Designing a nanobody against a barstar family protein

The target is a barstar family protein from a Geminicoccaceae bacterium, and the binder is a 120-residue nanobody. All structures and binding changes described here are computational predictions, not experimental observations.

Target sequence: MSGWPRVARLDGRQRTKAAVMRKLRRDLRLPRHFGGNLDALFDSLTTDVGGPVRVSWHVTKGAAAGLGDDLAPLRRTMEEAAAERPDLEVAIRG

Starting nanobody: QVQLVESGGGLVQPGGSLRLSCAASGFTISNYLSSWVRQAPGEGFEWVSSIYPDGSTSDGDSAKGRFTTSRDDAKNTLYLQMSNLQPEDTGVYYCATLILFTPFDFRISWGQGTQVTVSS

Modelled complex:
Amino acid sequence: MSGWPRVARLDGRQRTKAAVMRKLRRDLRLPRHFGGNLDALFDSLTTDVGGPVRVSWHVTKGAAAGLGDDLAPLRRTMEEAAAERPDLEVAIRG
Amino acid sequence: QVQLVESGGGLVQPGGSLRLSCAASGFTISNYLSSWVRQAPGEGFEWVSSIYPDGSTSDGDSAKGRFTTSRDDAKNTLYLQMSNLQPEDTGVYYCATLILFTPFDFRISWGQGTQVTVSS
Repeated sequence: MSGWPRVARLDGRQRTKAAVMRKLRRDLRLPRHFGGNLDALFDSLTTDVGGPVRVSWHVTKGAAAGLGDDLAPLRRTMEEAAAERPDLEVAIRG
Repeated sequence: QVQLVESGGGLVQPGGSLRLSCAASGFTISNYLSSWVRQAPGEGFEWVSSIYPDGSTSDGDSAKGRFTTSRDDAKNTLYLQMSNLQPEDTGVYYCATLILFTPFDFRISWGQGTQVTVSS
């Protein structure tokens, strides 16, 4: 049964902010008007998506290097969204 | 080995009630997040409700005020009590459980679904 619940898997192949946002949009099936910025991500995770959501992120050394200064804001946005709703779970390693 | 089996669907008139069951085997259902999800003919899947290990529930818009999700831990079974059913509720109802091996290693187990038809 594809597509439920909404699960995003970030496995280190996403090495830019844009790549992370595209993977999240695809895996979580965010709407086409999703702007791909941190505010849009927070809103989508906290308000727009009903039901259980899980994000699993393995931040490899390559991904951390590629993301650079974008890594911390992305991580913080997802962690803050998970703090807003109990049915969103974010697991990050690396 | 892990299995979810839905039952209790059927034909009901508008305004009627049904109770769906989801019997779990091969794992303890109360350890994980479980959800009821439905699919109308020609439509995508719609989240109906979820129940967490601690027994708390979260309901989608279609379920609020009309459907109640519960769990009987002794029977390892989920229930969906549906009331005031309308033709728009017609569809196949599935239960699904997120089984965690670790926070990063998990799978989703689905039942086969049970048909609910609301028709005058």

Numbering runs sequentially along each chain and follows no antibody scheme. The nanobody's framework wraps around the target's N-terminus: Val37, Trp47 and Trp110 meet target Trp4, while Phe45, Tyr94 and Trp110 meet target Met1. Binder Leu33, Trp47 and Ser50 gather at target Pro52, in a loop. CDR3 lies across the target's strands, with Phe104 on target Ala91, Ile92 and Arg93, and Phe106 on target Val7, Arg9 and Arg54.

All mutations are in the nanobody. Each mutant is built on and compared with the reference, the best design so far, which is initially the starting design.

Mutant 1. Pro103→Phe/Phe104→Tyr is predicted to bind more weakly. In the reference, the backbone of CDR3 Pro103 hydrogen-bonds to target Arg54, and Phe104 rests on the target's last strand. The mutant has no reliable pose, so its contacts are unknown. Losing proline may loosen the loop, but the added hydroxyl at 104 could also contribute.

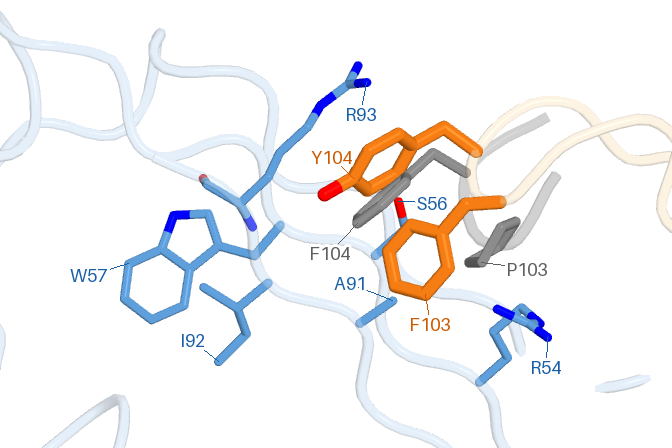
Pro103→Phe/Phe104→Tyr is overlaid on the reference pose, with old side chains gray, new ones orange, and target residues including Arg54, Ala91 and Arg93 blue. The close-ups each come from a single predicted structure, whose polar contacts are dashed; the text counts only contacts that most of the models share.

Mutant 2. Ser50→Val/Leu98→Gln is expected to hurt. Ser50 in CDR2 lies against target Pro52, whereas Leu98 in CDR3 only grazes target Arg54. One site loses a hydroxyl and the other gains a polar amide. The complex cannot be modelled with confidence, leaving the cause open.

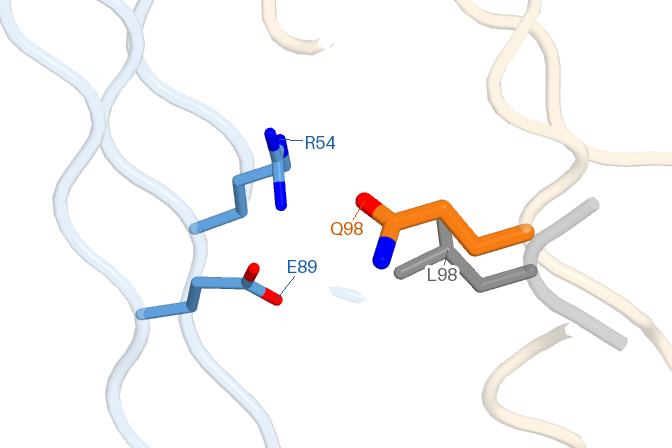
Leu98→Gln is shown with target Arg54 and Glu89.

Mutant 3. With Leu100→Asp/Phe104→Glu, the modelled interaction gets much weaker. These CDR3 positions contact target Arg54 and Arg93, respectively, so acids might seem complementary, yet no dependable pose emerges. Arginine also has a hydrocarbon stem, and covering it and its neighbors may be worth more than pairing with its charge.

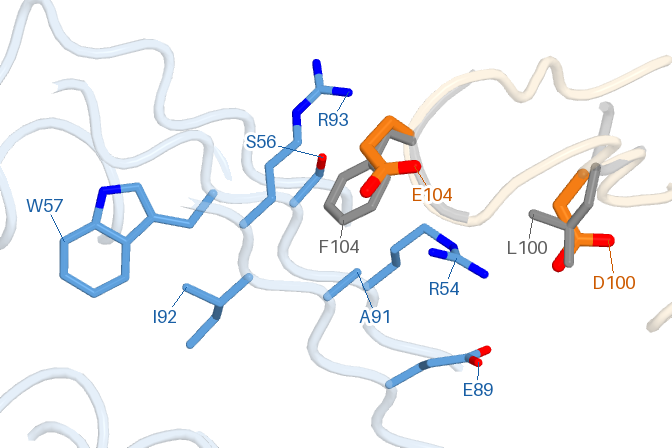
Leu100→Asp/Phe104→Glu is overlaid on the reference pose near target Arg54, Glu89 and Arg93.

Mutant 4. Phe104→Gln/Ile108→Met is inferior by the score. Gln104 hydrogen-bonds to the backbone of target Ala91 but gives up the ring's packing along that strand. Met108, also in CDR3, touches target Pro5 as isoleucine did, and the framework loses its contacts with target Met1. One hydrogen bond is probably poor compensation for an aromatic surface.

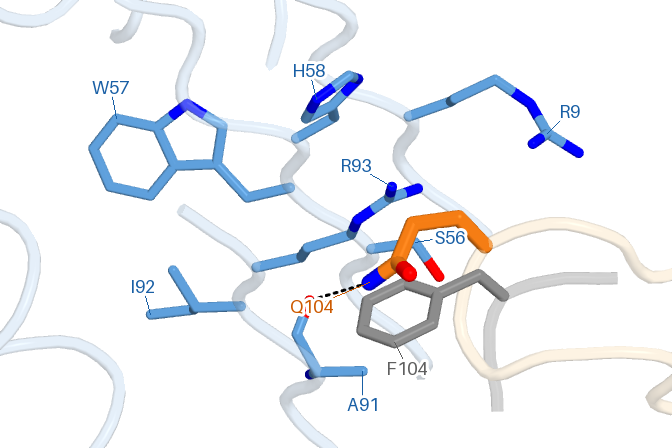
Phe104→Gln is shown with target Ser56, Ala91, Ile92 and Arg93.

Mutant 5. Tyr52→Leu/Leu98→Ile is predicted to bind more tightly and becomes the reference. In CDR2, Tyr52 only brushed target Asp87; Leu52 instead settles against target Pro86, a natural nonpolar partner. Binder Leu33 now reaches target Asp87, and binder Phe45 gains a backbone hydrogen bond to target Ser2 as the framework releases target Met1. Ile98 makes no lasting contact, which suggests, without proving, that Leu52 matters more.

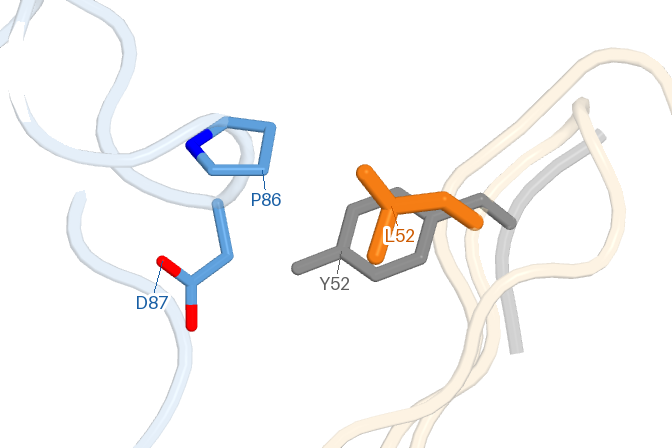
Tyr52→Leu is shown with target Pro86 and Asp87.

Mutant 6. Ser50→Pro/Ile108→Asp is expected to hurt badly, and its placement on the target is uncertain. In the reference, Ser50 now only skims target Pro52, while Ile108 covers target Pro5. The new proline removes a backbone NH and may distort the base of CDR2, and aspartate puts a charge where a nonpolar contact was.

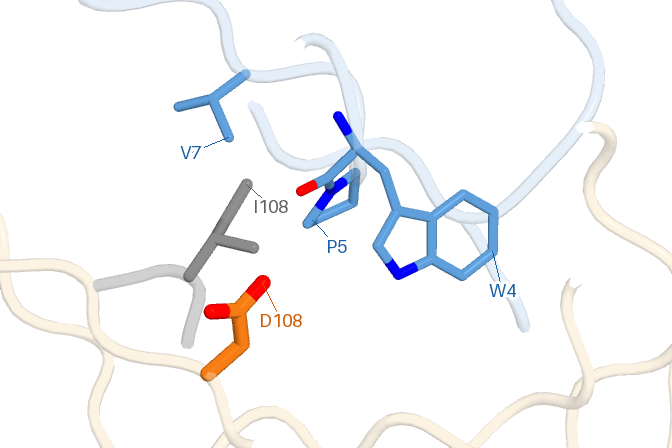
Ile108→Asp is shown with target Trp4, Pro5 and Val7.

Mutant 7. Ser50→Ile/Pro103→Val is far inferior by the score. Without a trustworthy pose, we cannot tell whether the backbone bond from position 103 to target Arg54 survives. Isoleucine may fit poorly beside target Pro52 and Asp87, or valine may fail to hold CDR3 in shape.

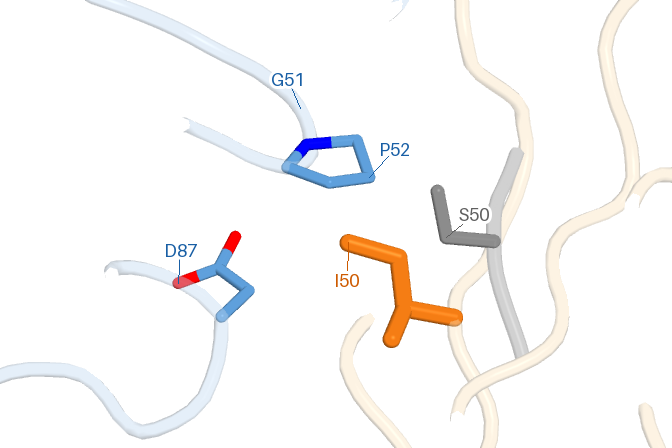
Ser50→Ile is shown with target Gly51, Pro52 and Asp87.

Mutant 8. For Pro103→Gln/Phe104→Asp, the modelled interaction gets weaker. Gln103 moves its backbone hydrogen bond from target Arg54 to Ser56 and takes over the patch formed by target Ala91, Ile92 and Arg93. Asp104 forms a salt bridge with that arginine. Binder Phe101 and Ile108 gain contacts, but Phe45 loses its bond to target Ser2. Even with a salt bridge, this rearranged loop seems a poorer fit than the proline and phenylalanine pair.

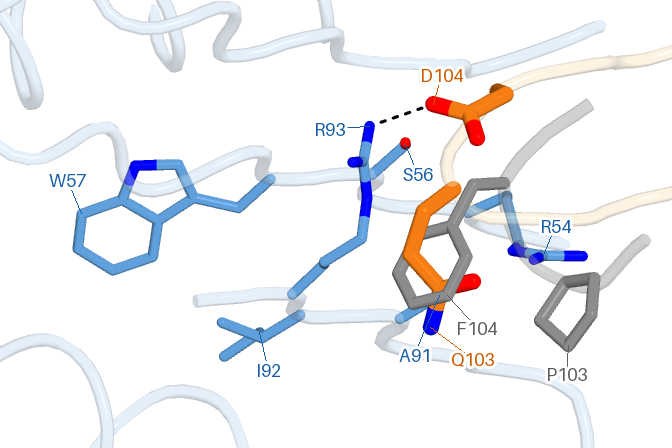
Pro103→Gln/Phe104→Asp is shown with target Arg54, Ser56, Ala91 and Arg93.

Mutant 9. Ser35→Asp/Leu100→Tyr is predicted to bind much more weakly. In the reference, Ser35 of CDR1 lies against target Trp4, and Leu100 has only marginal contact with target Arg54. No convincing pose is found. Burying an acid beside tryptophan would be costly, though the larger ring at 100 may also be responsible.

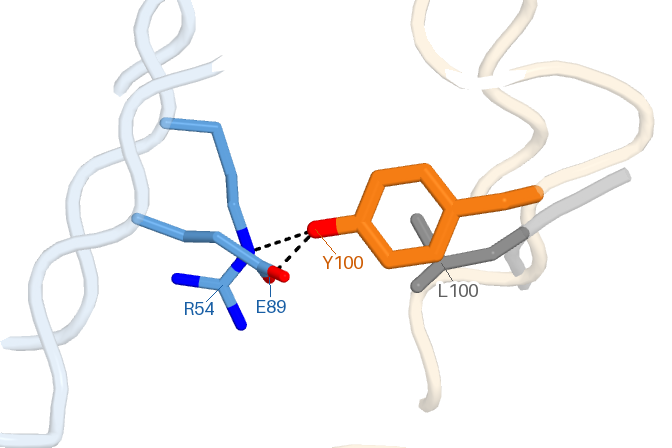
Leu100→Tyr is shown with target Arg54 and Glu89.

Mutant 10. Leu52→Tyr/Ile108→Val is expected to hurt. The restored tyrosine leans on target Asp87 instead of Pro86, while Val108 still touches target Pro5. The framework returns to target Met1, and the contacts of binder Leu33 with target Asp87 and binder Phe45 with target Ser2 disappear. This largely reverses the changes in mutant 5 and supports leucine at 52, although the smaller valine may share the cost.

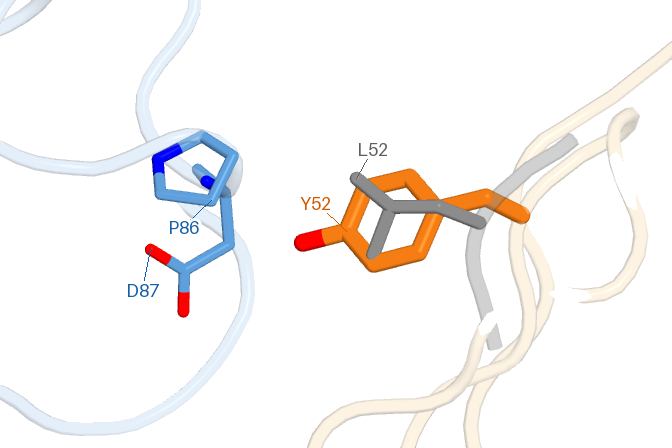
Leu52→Tyr is shown with target Pro86 and Asp87.

Mutant 11. Leu52→Ile/Ile108→Leu is inferior by the score. Ile52 retains target Pro86, and Leu108 touches target Trp4 as well as Pro5. Binder Phe45 and Trp110 regain target Met1, while the bond to target Ser2 is lost. These contacts do not clearly explain the decline; side-chain branching may matter.

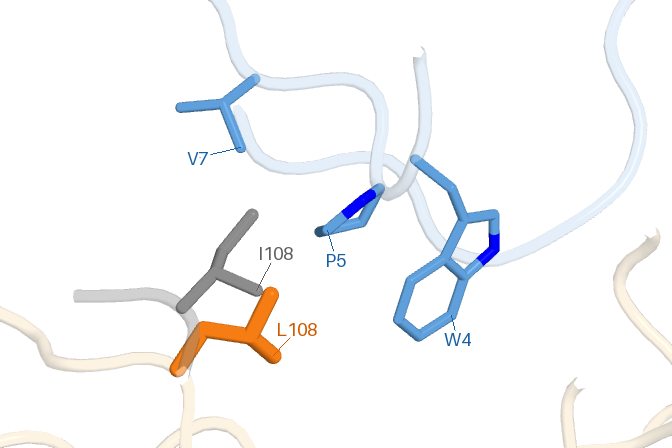
Ile108→Leu is shown with target Trp4, Pro5 and Val7.

Mutant 12. With Ser35→Arg/Phe104→Leu, the modelled interaction gets far weaker, and the pose becomes unreliable. Arginine brings a charge to the site against target Trp4, as aspartate did in mutant 9. Leucine remains hydrophobic but lacks the flat face that phenylalanine lays on target Ala91, Ile92 and Arg93. Either could account for the loss.

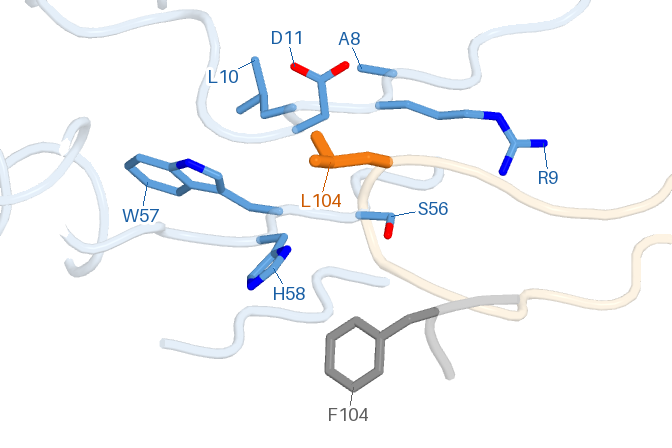
Phe104→Leu is overlaid on the reference pose near target Arg9, Ser56, Trp57 and His58.

Mutant 13. Pro103→Tyr/Phe104→Trp is predicted to bind more weakly. Tyr103 keeps the backbone bond to target Arg54 and covers target Ala91 and Ile92, while Trp104 shifts onto target Ser56. Neither ring packs against target Arg93. Extra aromatic bulk appears to rearrange the contacts without improving the fit.

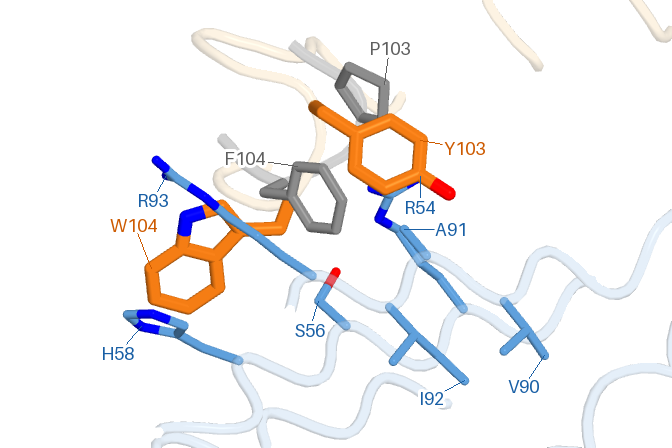
Pro103→Tyr/Phe104→Trp is shown with target Arg54, Ser56, Ala91, Ile92 and Arg93.

Mutant 14. Ser50→Asn/Leu100→Val is superior by the score and is carried forward as the reference. Where serine hardly reached target Pro52, Asn50 hydrogen-bonds to target Asp87; valine, proline and isoleucine have no side-chain donor to do this. Val100, like leucine, only grazes target Arg54. Binder Ser35 gains a hydrogen bond to target Trp4, and binder Ile98 meets target Trp4 and Pro52, although Phe45 loses its bond to target Ser2 and Trp47 leaves target Pro52. Asn50 is the likelier contributor, but it is not tested alone.

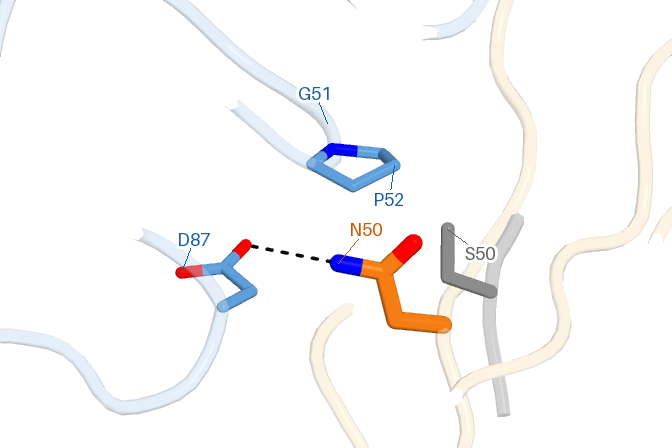
Ser50→Asn is shown with target Gly51, Pro52 and Asp87.

Mutant 15. Phe104→Asn/Phe106→Leu is expected to hurt severely. Phe104 covered target Ser56, Ala91, Ile92 and Arg93, whereas Asn104 scarcely reaches the arginine. Leu106 keeps none of the ring's steady contacts with target Val7, Arg9 and Arg54. Binder Pro103 also loses its backbone bond. New contacts from binder Phe101 and Pro103 apparently cannot replace two rings lying across the strands.

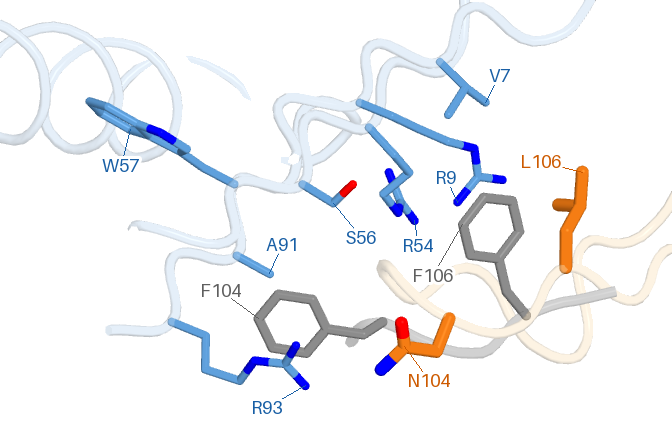
Phe104→Asn/Phe106→Leu is shown with target Val7, Arg9, Arg54, Ala91 and Arg93.

Mutant 16. With Ser35→Tyr/Arg107→Thr, the modelled interaction gets stronger, and both mutations are kept. Serine contacted only target Trp4; Tyr35 hydrogen-bonds to that residue's backbone and packs against target Trp4, Pro5 and Pro52. Binder Trp47 regains target Pro52, while binder Ala96 and Ile98 withdraw from target Trp4, and Ile98 from Pro52 too. The site evidently has room for a large, uncharged ring. CDR3 position 107 has no steady contact before or after, so tyrosine probably drives the gain, though an indirect effect of removing arginine remains possible.

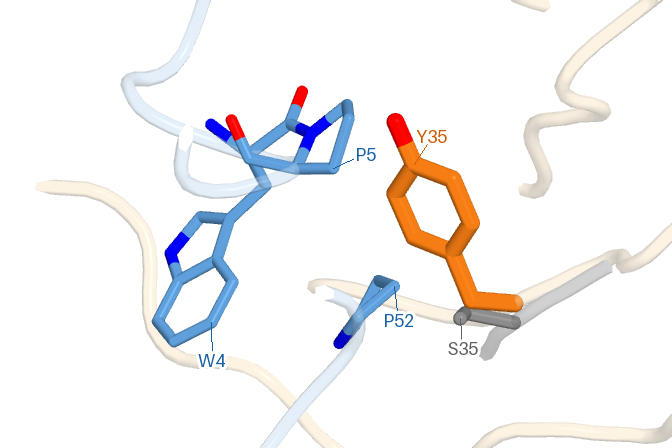
Ser35→Tyr is shown with target Trp4, Pro5 and Pro52.

Mutant 16 is the best design overall. It carries Ser35→Tyr/Ser50→Asn/Tyr52→Leu/Leu98→Ile/Leu100→Val/Arg107→Thr and is predicted to bind far more tightly than the starting nanobody, with a confidently modelled interface.

Final nanobody: QVQLVESGGGLVQPGGSLRLSCAASGFTISNYLSYWVRQAPGEGFEWVSNILPDGSTSDGDSAKGRFTTSRDDAKNTLYLQMSNLQPEDTGVYYCATIIVFTPFDFTISWGQGTQVTVSS

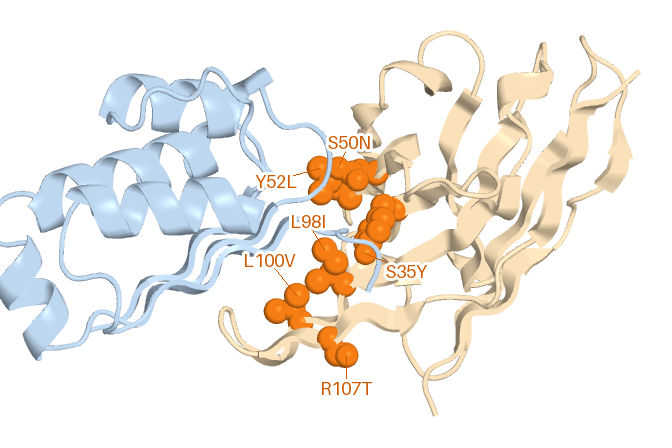
The whole final complex is shown with the target pale blue, the binder pale orange, and side chains that differ from the start as orange spheres.

What does this target want from a binder? Because every mutant changes two positions, the individual preferences are inferences. Around target Trp4, Pro5 and Pro52, the predictions favor aromatic and aliphatic packing from binder Tyr35, Val37, Trp47 and Ile108, with Tyr35 also supplying a hydrogen bond. At target Pro86 and Asp87, they favor leucine at binder position 52 for the proline and a neutral hydrogen-bond donor, Asn50, for the aspartate. Across the strands, they favor keeping binder Phe104 on target Ser56 and Ala91 to Arg93, Phe106 on target Val7 and Arg54, and Pro103 with its backbone bond to target Arg54.

The predictions argue against charges at binder positions 35 and 108, nonpolar replacements at 50, and trading CDR3 packing for acids aimed at the target's arginines. Contact with target Met1 appears dispensable. Above all, they favor preserving Pro103 and Phe104, since every mutant that replaces either is predicted to bind more weakly.